The starting design was a 124-residue nanobody modelled against a response regulatory domain-containing protein from Candidatus Falkowbacteria. Nothing here was measured in the laboratory: all structures and effects on binding are computed predictions.

Target sequence: MGTQTKATILIVDDEQVIRDLLRRCLEGNDYEVLLAQNGSEGVRIFLENQGKINLIILDMLMPGGMGGEQVLGQIREVDAQVKVLICSGFFSPDHMEILRQLGIAGIIKKPCLPREFMQEVEKALQP

Starting nanobody: QVQLQESGGGLVQAGGSLRLSCAASGRTSSVFVMGWFRQAPGKEREFVAAVLRYSGIAYYADSVKGRFTISRDNAKNTVFLQMNSLKPEDTAVYYCAGARSSRGLKSSEGYLYWGKGTQVTVSS

Residues are numbered sequentially along each chain, not by an antibody scheme. The nanobody sat against a helical patch of the target. In CDR1, Arg27, Ser29 and Ser30 gathered around the target's Gln101, while Phe32 lay against its Arg76, Glu77 and Leu102. In CDR2, Leu52, Arg53, Tyr54 and Ser55 all contacted the target's Glu77, as did Ser102 from CDR3.

This design was the first incumbent, meaning the best so far. Each variant added one mutation to the incumbent and was compared with it.

## Variant 1: Ser55 to His

Ser55 to His presumably made the nanobody a far poorer binder than the incumbent. In CDR2, the serine had rested against the target's Gln74 and hydrogen-bonded to Glu77 through both backbone and side chain. With histidine, the complex could not be modelled reliably. A bulky ring probably could not reproduce the small hydroxyl's close approach.

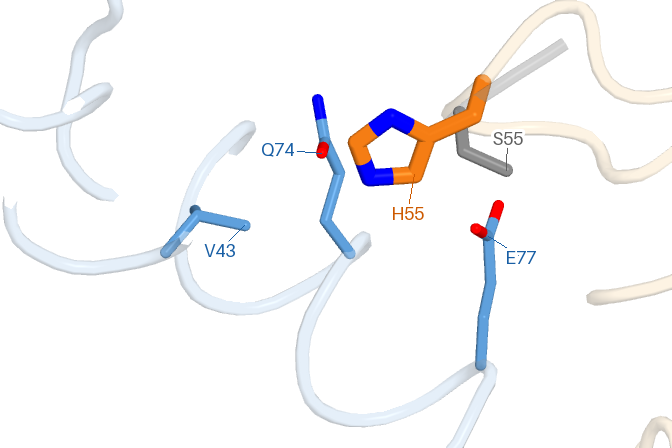
Ser55 to His, laid onto the earlier pose near the target's Val43, Gln74 and Glu77, with the old side chain gray, the new one orange and target residues blue. Each close-up shows one of several predicted models, with close polar atoms joined by dashes; the text goes by what most predictions agree on, which may be fewer bonds.

## Variant 2: Ser102 to His

Ser102 to His in CDR3 was expected to leave affinity about where it stood. The serine had hydrogen-bonded to the backbone of the target's Glu77, and histidine did likewise. Either polar side chain could apparently do the job, and the incumbent stayed.

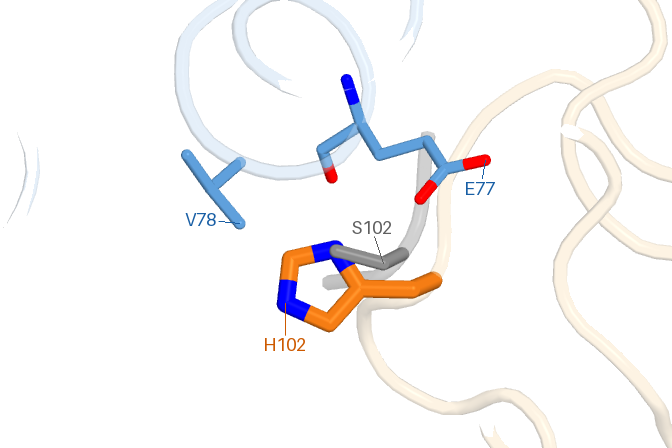
Ser102 to His beside the target's Glu77 and Val78.

## Variant 3: Tyr54 to Phe

Our model estimated that Tyr54 to Phe diminished binding. This CDR2 tyrosine had packed against the target's Gln70, Gly73, Gln74, Glu77 and Leu102, with its backbone hydrogen-bonded to Gln70 and Glu77. Removing only the hydroxyl left the nanobody's placement uncertain. The hydroxyl therefore seemed to matter, although it had shown no hydrogen bond to the target.

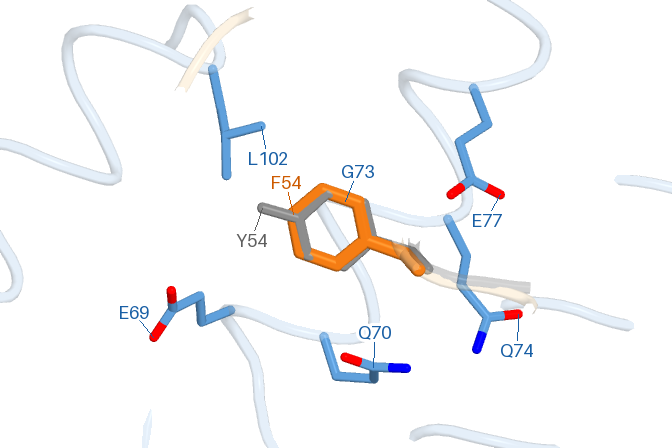
Tyr54 to Phe among the target's Glu69, Gln70, Gly73, Gln74, Glu77 and Leu102.

## Variant 4: Ser29 to Met

The Ser29 to Met mutant looked like a long step backward in predicted binding. In CDR1, the serine had leaned on the target's Gln101 and hydrogen-bonded to it through the backbone. Methionine yielded no dependable pose. A nonpolar side chain may have been a poor neighbour for the glutamine's amide.

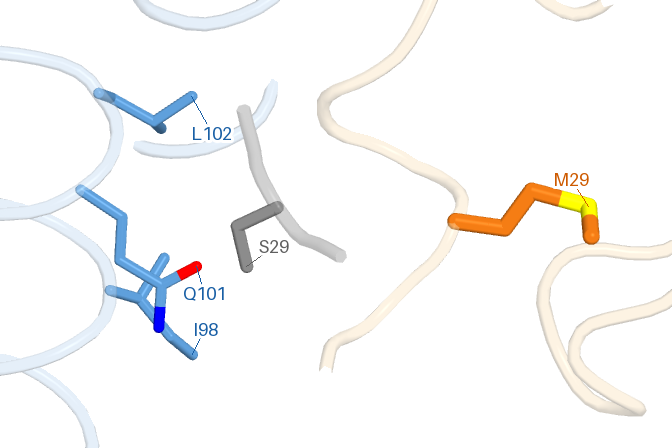
Ser29 to Met, laid onto the earlier pose near the target's Ile98, Gln101 and Leu102.

## Variant 5: Tyr54 to Pro

With Tyr54 to Pro, the nanobody was expected to bind far less tightly. The model no longer settled on a binding position. Proline removed the ring that had spanned the target's Gln70 to Glu77, and it also lacks a backbone NH and restricts loop shape, so it probably disturbed both packing and hydrogen bonding.

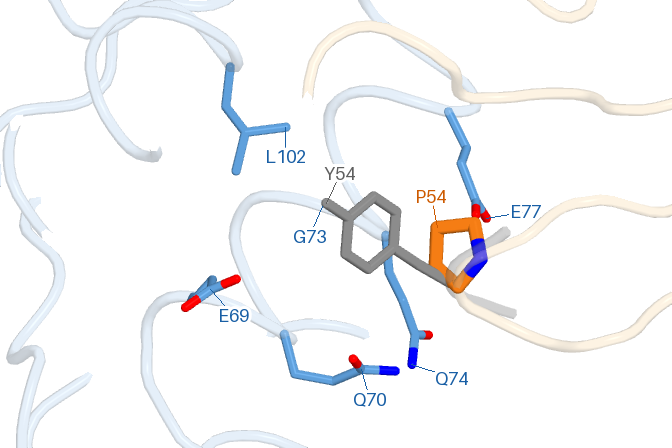
Tyr54 to Pro, laid onto the earlier pose near the target's Gln70, Gly73, Gln74, Glu77 and Leu102.

## Variant 6: Arg27 to Gly

The thing to know about Arg27 to Gly is that it left the predicted interaction much as it was. This CDR1 arginine had formed a salt bridge with the target's Glu97 and packed on Gln101, but had also stood near the positive Arg100. Glycine merely grazed Gln101. Attraction and repulsion may have roughly cancelled, making the arginine dispensable. The incumbent stayed.

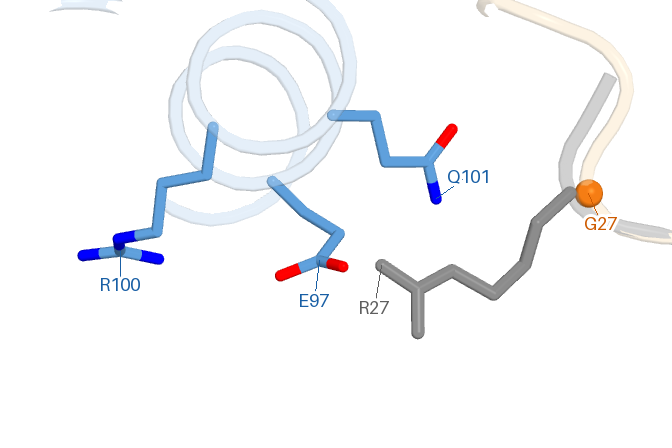
Arg27 to Gly near the target's Glu97, Arg100 and Gln101.

## Variant 7: Leu112 to Ala

Leu112 to Ala presumably left binding on par with the incumbent's. Neither residue at this CDR3 position made lasting contact with the target, so trimming the side chain probably changed little at the interface. The leucine was kept.

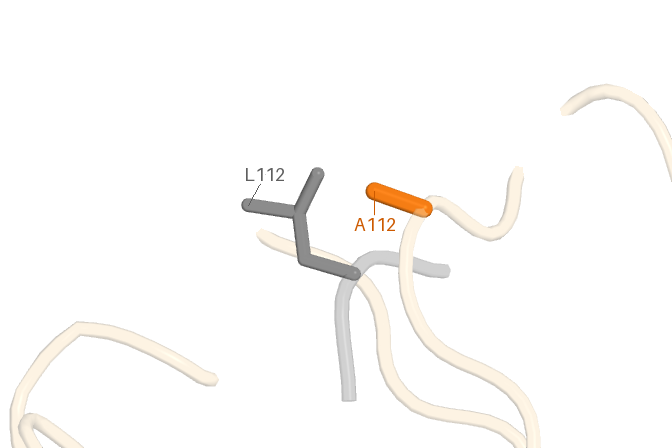
Leu112 to Ala, with no target residue close enough to be drawn.

## Variant 8: Ser55 to Thr

Ser55 to Thr was expected to lower affinity. Threonine retains a hydroxyl like the one that had bonded to the target's Glu77, yet the variant could not be placed with confidence. Its extra methyl may have crowded the approach to Gln74 and Glu77. Together with histidine, this suggested a position with little spare room.

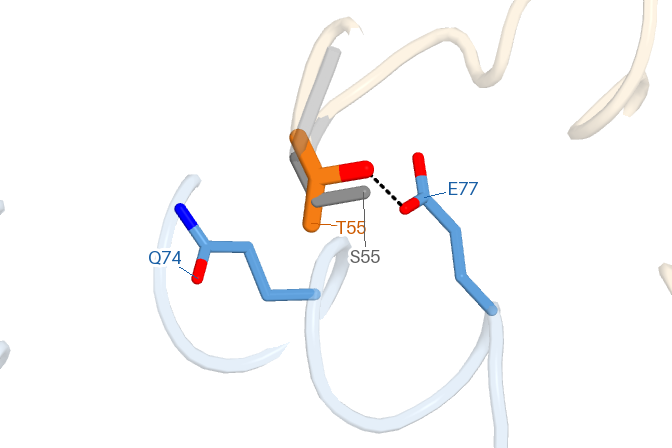
Ser55 to Thr beside the target's Gln74 and Glu77.

## Variant 9: Ser29 to Asn

Our model estimated that Ser29 to Asn did not appreciably change binding. Asparagine lost the backbone hydrogen bond to the target's Gln101, but still packed against that residue and reached Ile98 as well. The exchange appeared to be an even one, and the incumbent stayed.

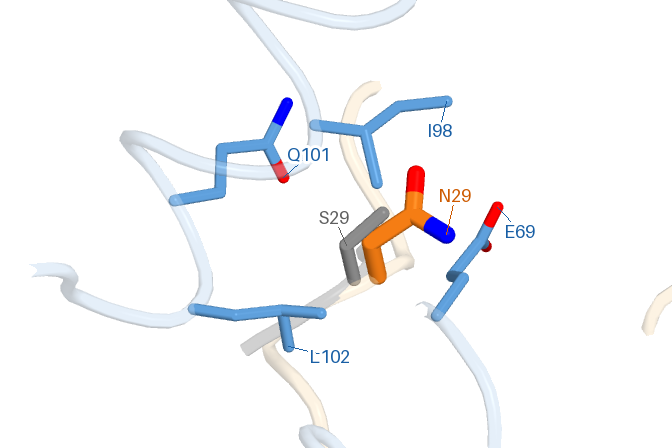
Ser29 to Asn near the target's Glu69, Ile98, Gln101 and Leu102.

## Variant 10: Arg27 to Glu

Honestly, the Arg27 to Glu mutant looked like an improvement in predicted binding. Reversing the charge swapped the partners: the salt bridge now went to the target's Arg100, Glu97 became the like-charged neighbour, and packing on Gln101 remained. Since glycine had made little difference, the gain probably came from the new pairing with Arg100 more than from removing arginine. This variant became the incumbent.

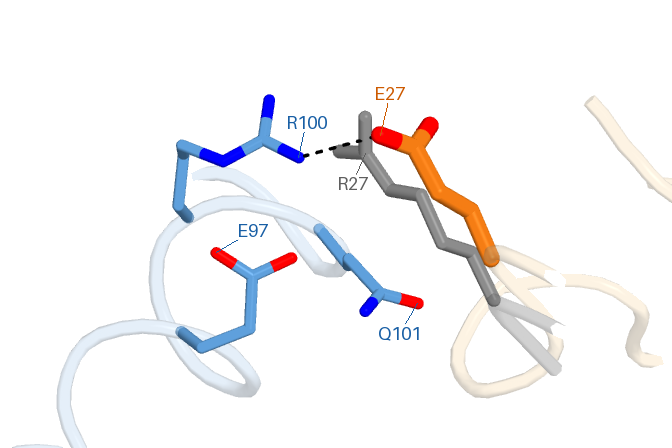
Arg27 to Glu near the target's Glu97, Arg100 and Gln101.

## Variant 11: Ser102 to His, with Glu27

With Ser102 to His, the new incumbent was expected to bind about as tightly as before. Histidine again replaced serine's hydrogen bond to the backbone of the target's Glu77 and added no other contact. The serine was retained.

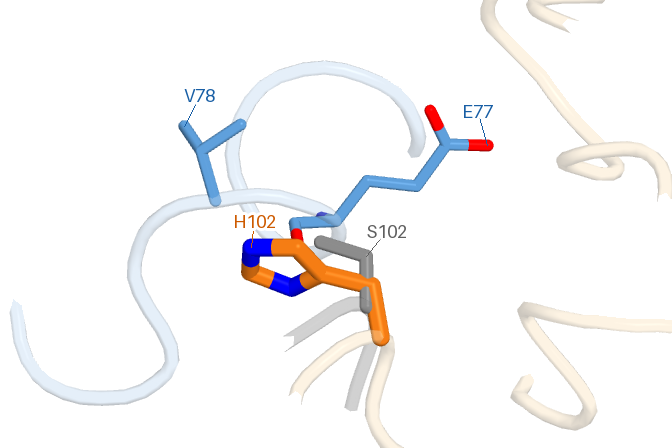
Ser102 to His next to the target's Glu77 and Val78.

## Variant 12: Tyr54 to His

Tyr54 to His sharply weakened the predicted interaction. No trustworthy pose emerged to replace the tyrosine's broad contact. Histidine is aromatic, but its smaller, more polar ring probably could not cover the surface running from the target's Gln70 across Gly73 to Leu102.

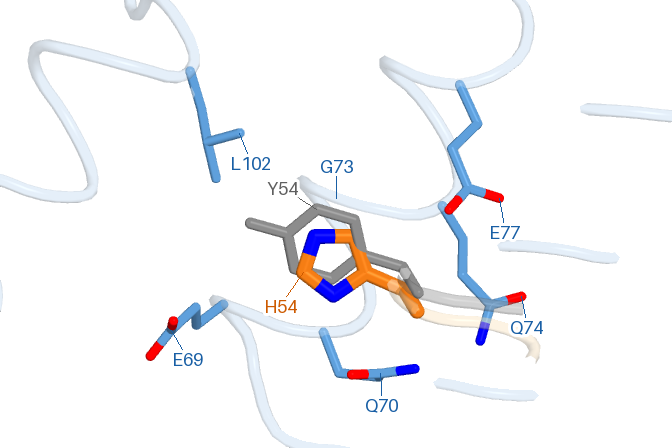
Tyr54 to His, laid onto the earlier pose near the target's Gln70, Gly73, Gln74, Glu77 and Leu102.

## Variant 13: Arg53 to Tyr

In terms of binding the target, Arg53 to Tyr presumably made the nanobody inferior to the incumbent. The backbone hydrogen bond from this CDR2 position to the target's Glu77 survived. Over in CDR1, however, Glu27 lost its salt bridge with Arg100, its packing on Gln101 and its proximity to Glu97. The mutation may have shifted the loops or the whole nanobody, showing why contacts away from a mutation deserve checking.

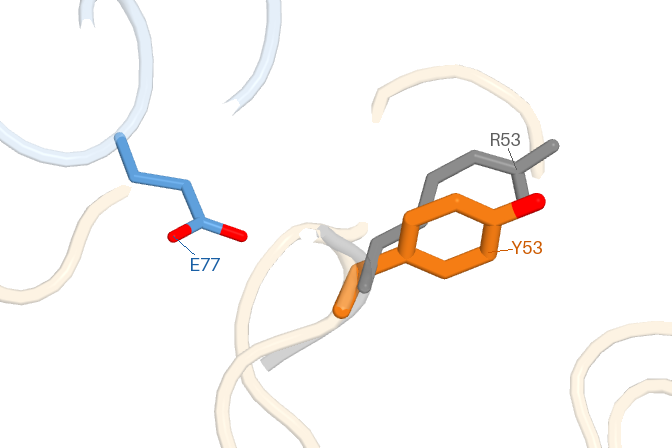
Arg53 to Tyr beside the target's Glu77.

## Variant 14: Phe32 to Leu

Phe32 to Leu in CDR1 was expected to raise affinity. Leucine kept the packing against the target's Arg76 and Glu77 but gave up Leu102, while the nanobody's Ser30 gained a backbone hydrogen bond to Gln101. The smaller hydrophobic side chain may have let the loop settle more comfortably. This variant, carrying Glu27 and Leu32, became the incumbent.

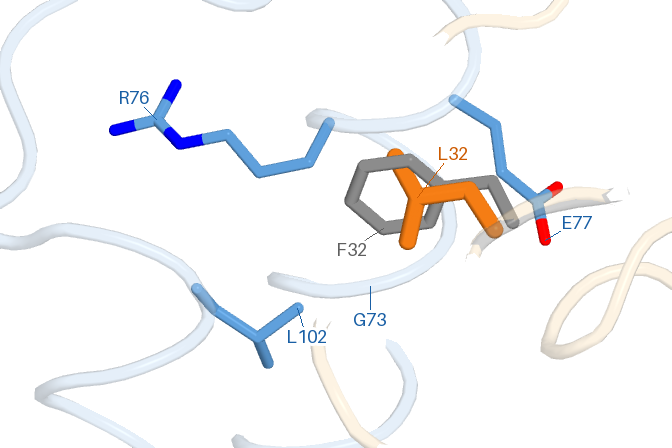
Phe32 to Leu near the target's Gly73, Arg76, Glu77 and Leu102.

## Variant 15: Tyr54 to Phe, with Glu27 and Leu32

Our model estimated that Tyr54 to Phe again diminished binding. This time phenylalanine reproduced all the tyrosine's contacts, and the nanobody's Ser102 even gained a backbone-to-backbone hydrogen bond with the target's Glu77. The contacts did not explain the loss, but tyrosine had now been preferred in two backgrounds.

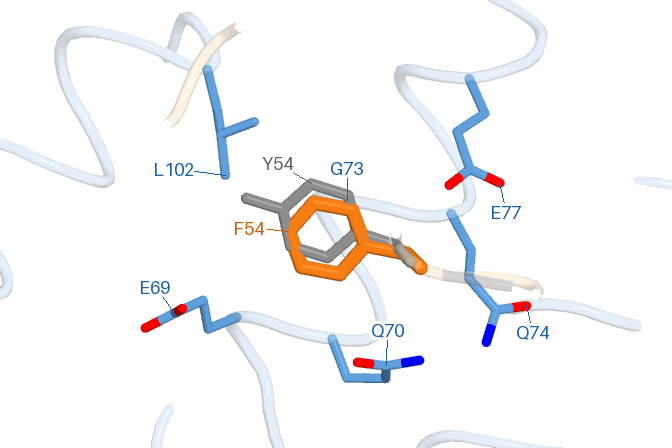
Tyr54 to Phe amid the target's Glu69, Gln70, Gly73, Gln74, Glu77 and Leu102.

## Variant 16: Ser29 to Phe

The Ser29 to Phe mutant looked like a major setback for predicted binding. Phenylalanine packed on the target's Ile98 but abandoned Gln101, and the backbone hydrogen bonds to Gln101 from both position 29 and Ser30 disappeared. The nanobody's Leu32 picked up contact with the target's Leu102, apparently too little to compensate. As with methionine, a nonpolar side chain seemed ill suited here.

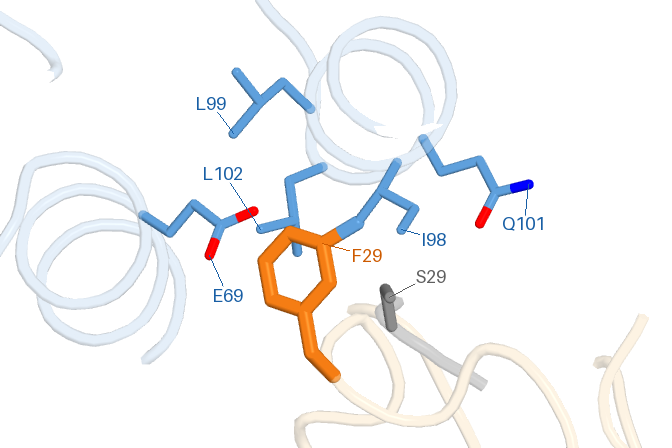
Ser29 to Phe near the target's Glu69, Ile98, Leu99, Gln101 and Leu102.

## Variant 17: Ser29 to Tyr

With Ser29 to Tyr, the nanobody was expected to bind more tightly. Tyrosine preserved serine's packing and backbone hydrogen bond with the target's Gln101, Ser30 kept its own bond, and the ring added packing on Glu97 and Ile98. The contrast with phenylalanine lay in one hydroxyl. It showed no hydrogen bond to the target, but a polar tip may have favored a ring position that left the Gln101 contacts intact. This variant became the incumbent.

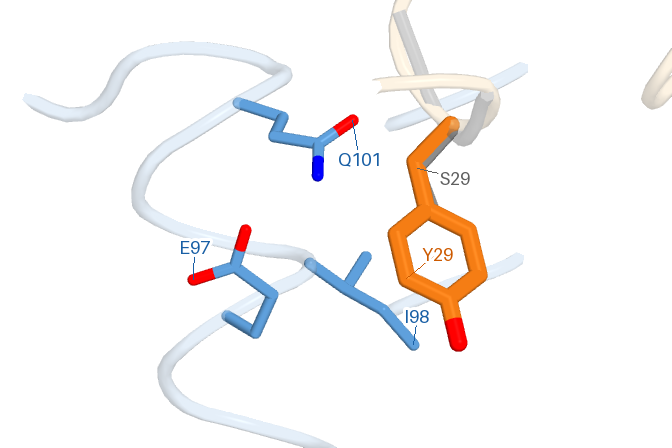
Ser29 to Tyr beside the target's Glu97, Ile98 and Gln101.

## The final design

The best design carried Arg27 to Glu, Ser29 to Tyr and Phe32 to Leu, all in CDR1. It had a confidently modelled interface and was predicted to bind far better than the starting nanobody.

Final nanobody: QVQLQESGGGLVQAGGSLRLSCAASGETYSVLVMGWFRQAPGKEREFVAAVLRYSGIAYYADSVKGRFTISRDNAKNTVFLQMNSLKPEDTAVYYCAGARSSRGLKSSEGYLYWGKGTQVTVSS

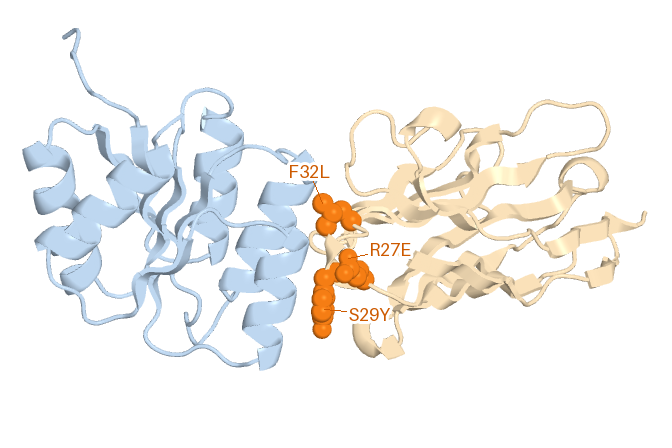
The whole final complex, with the target pale blue, the nanobody pale orange and the side chains that differ from the start shown as orange spheres.

## What this target wants

Around the target's Glu77, the predictions favored leaving CDR2 as it began: Tyr54 spread across the helical surface, a small Ser55 supplying a hydroxyl, and Arg53 retained. In CDR3, position 102 accepted serine or histidine to bond with the Glu77 backbone, and position 112 tolerated trimming.

In CDR1, the predictions favored glutamate at 27 to pair with the target's Arg100, leucine over phenylalanine at 32 against Arg76 and Glu77, and tyrosine at 29 to cover Glu97 and Ile98 while positions 29 and 30 held Gln101 through their backbones. They argued against nonpolar methionine or phenylalanine at 29, tyrosine at 53, enlarging Ser55, and replacing Tyr54, even with its close relative phenylalanine.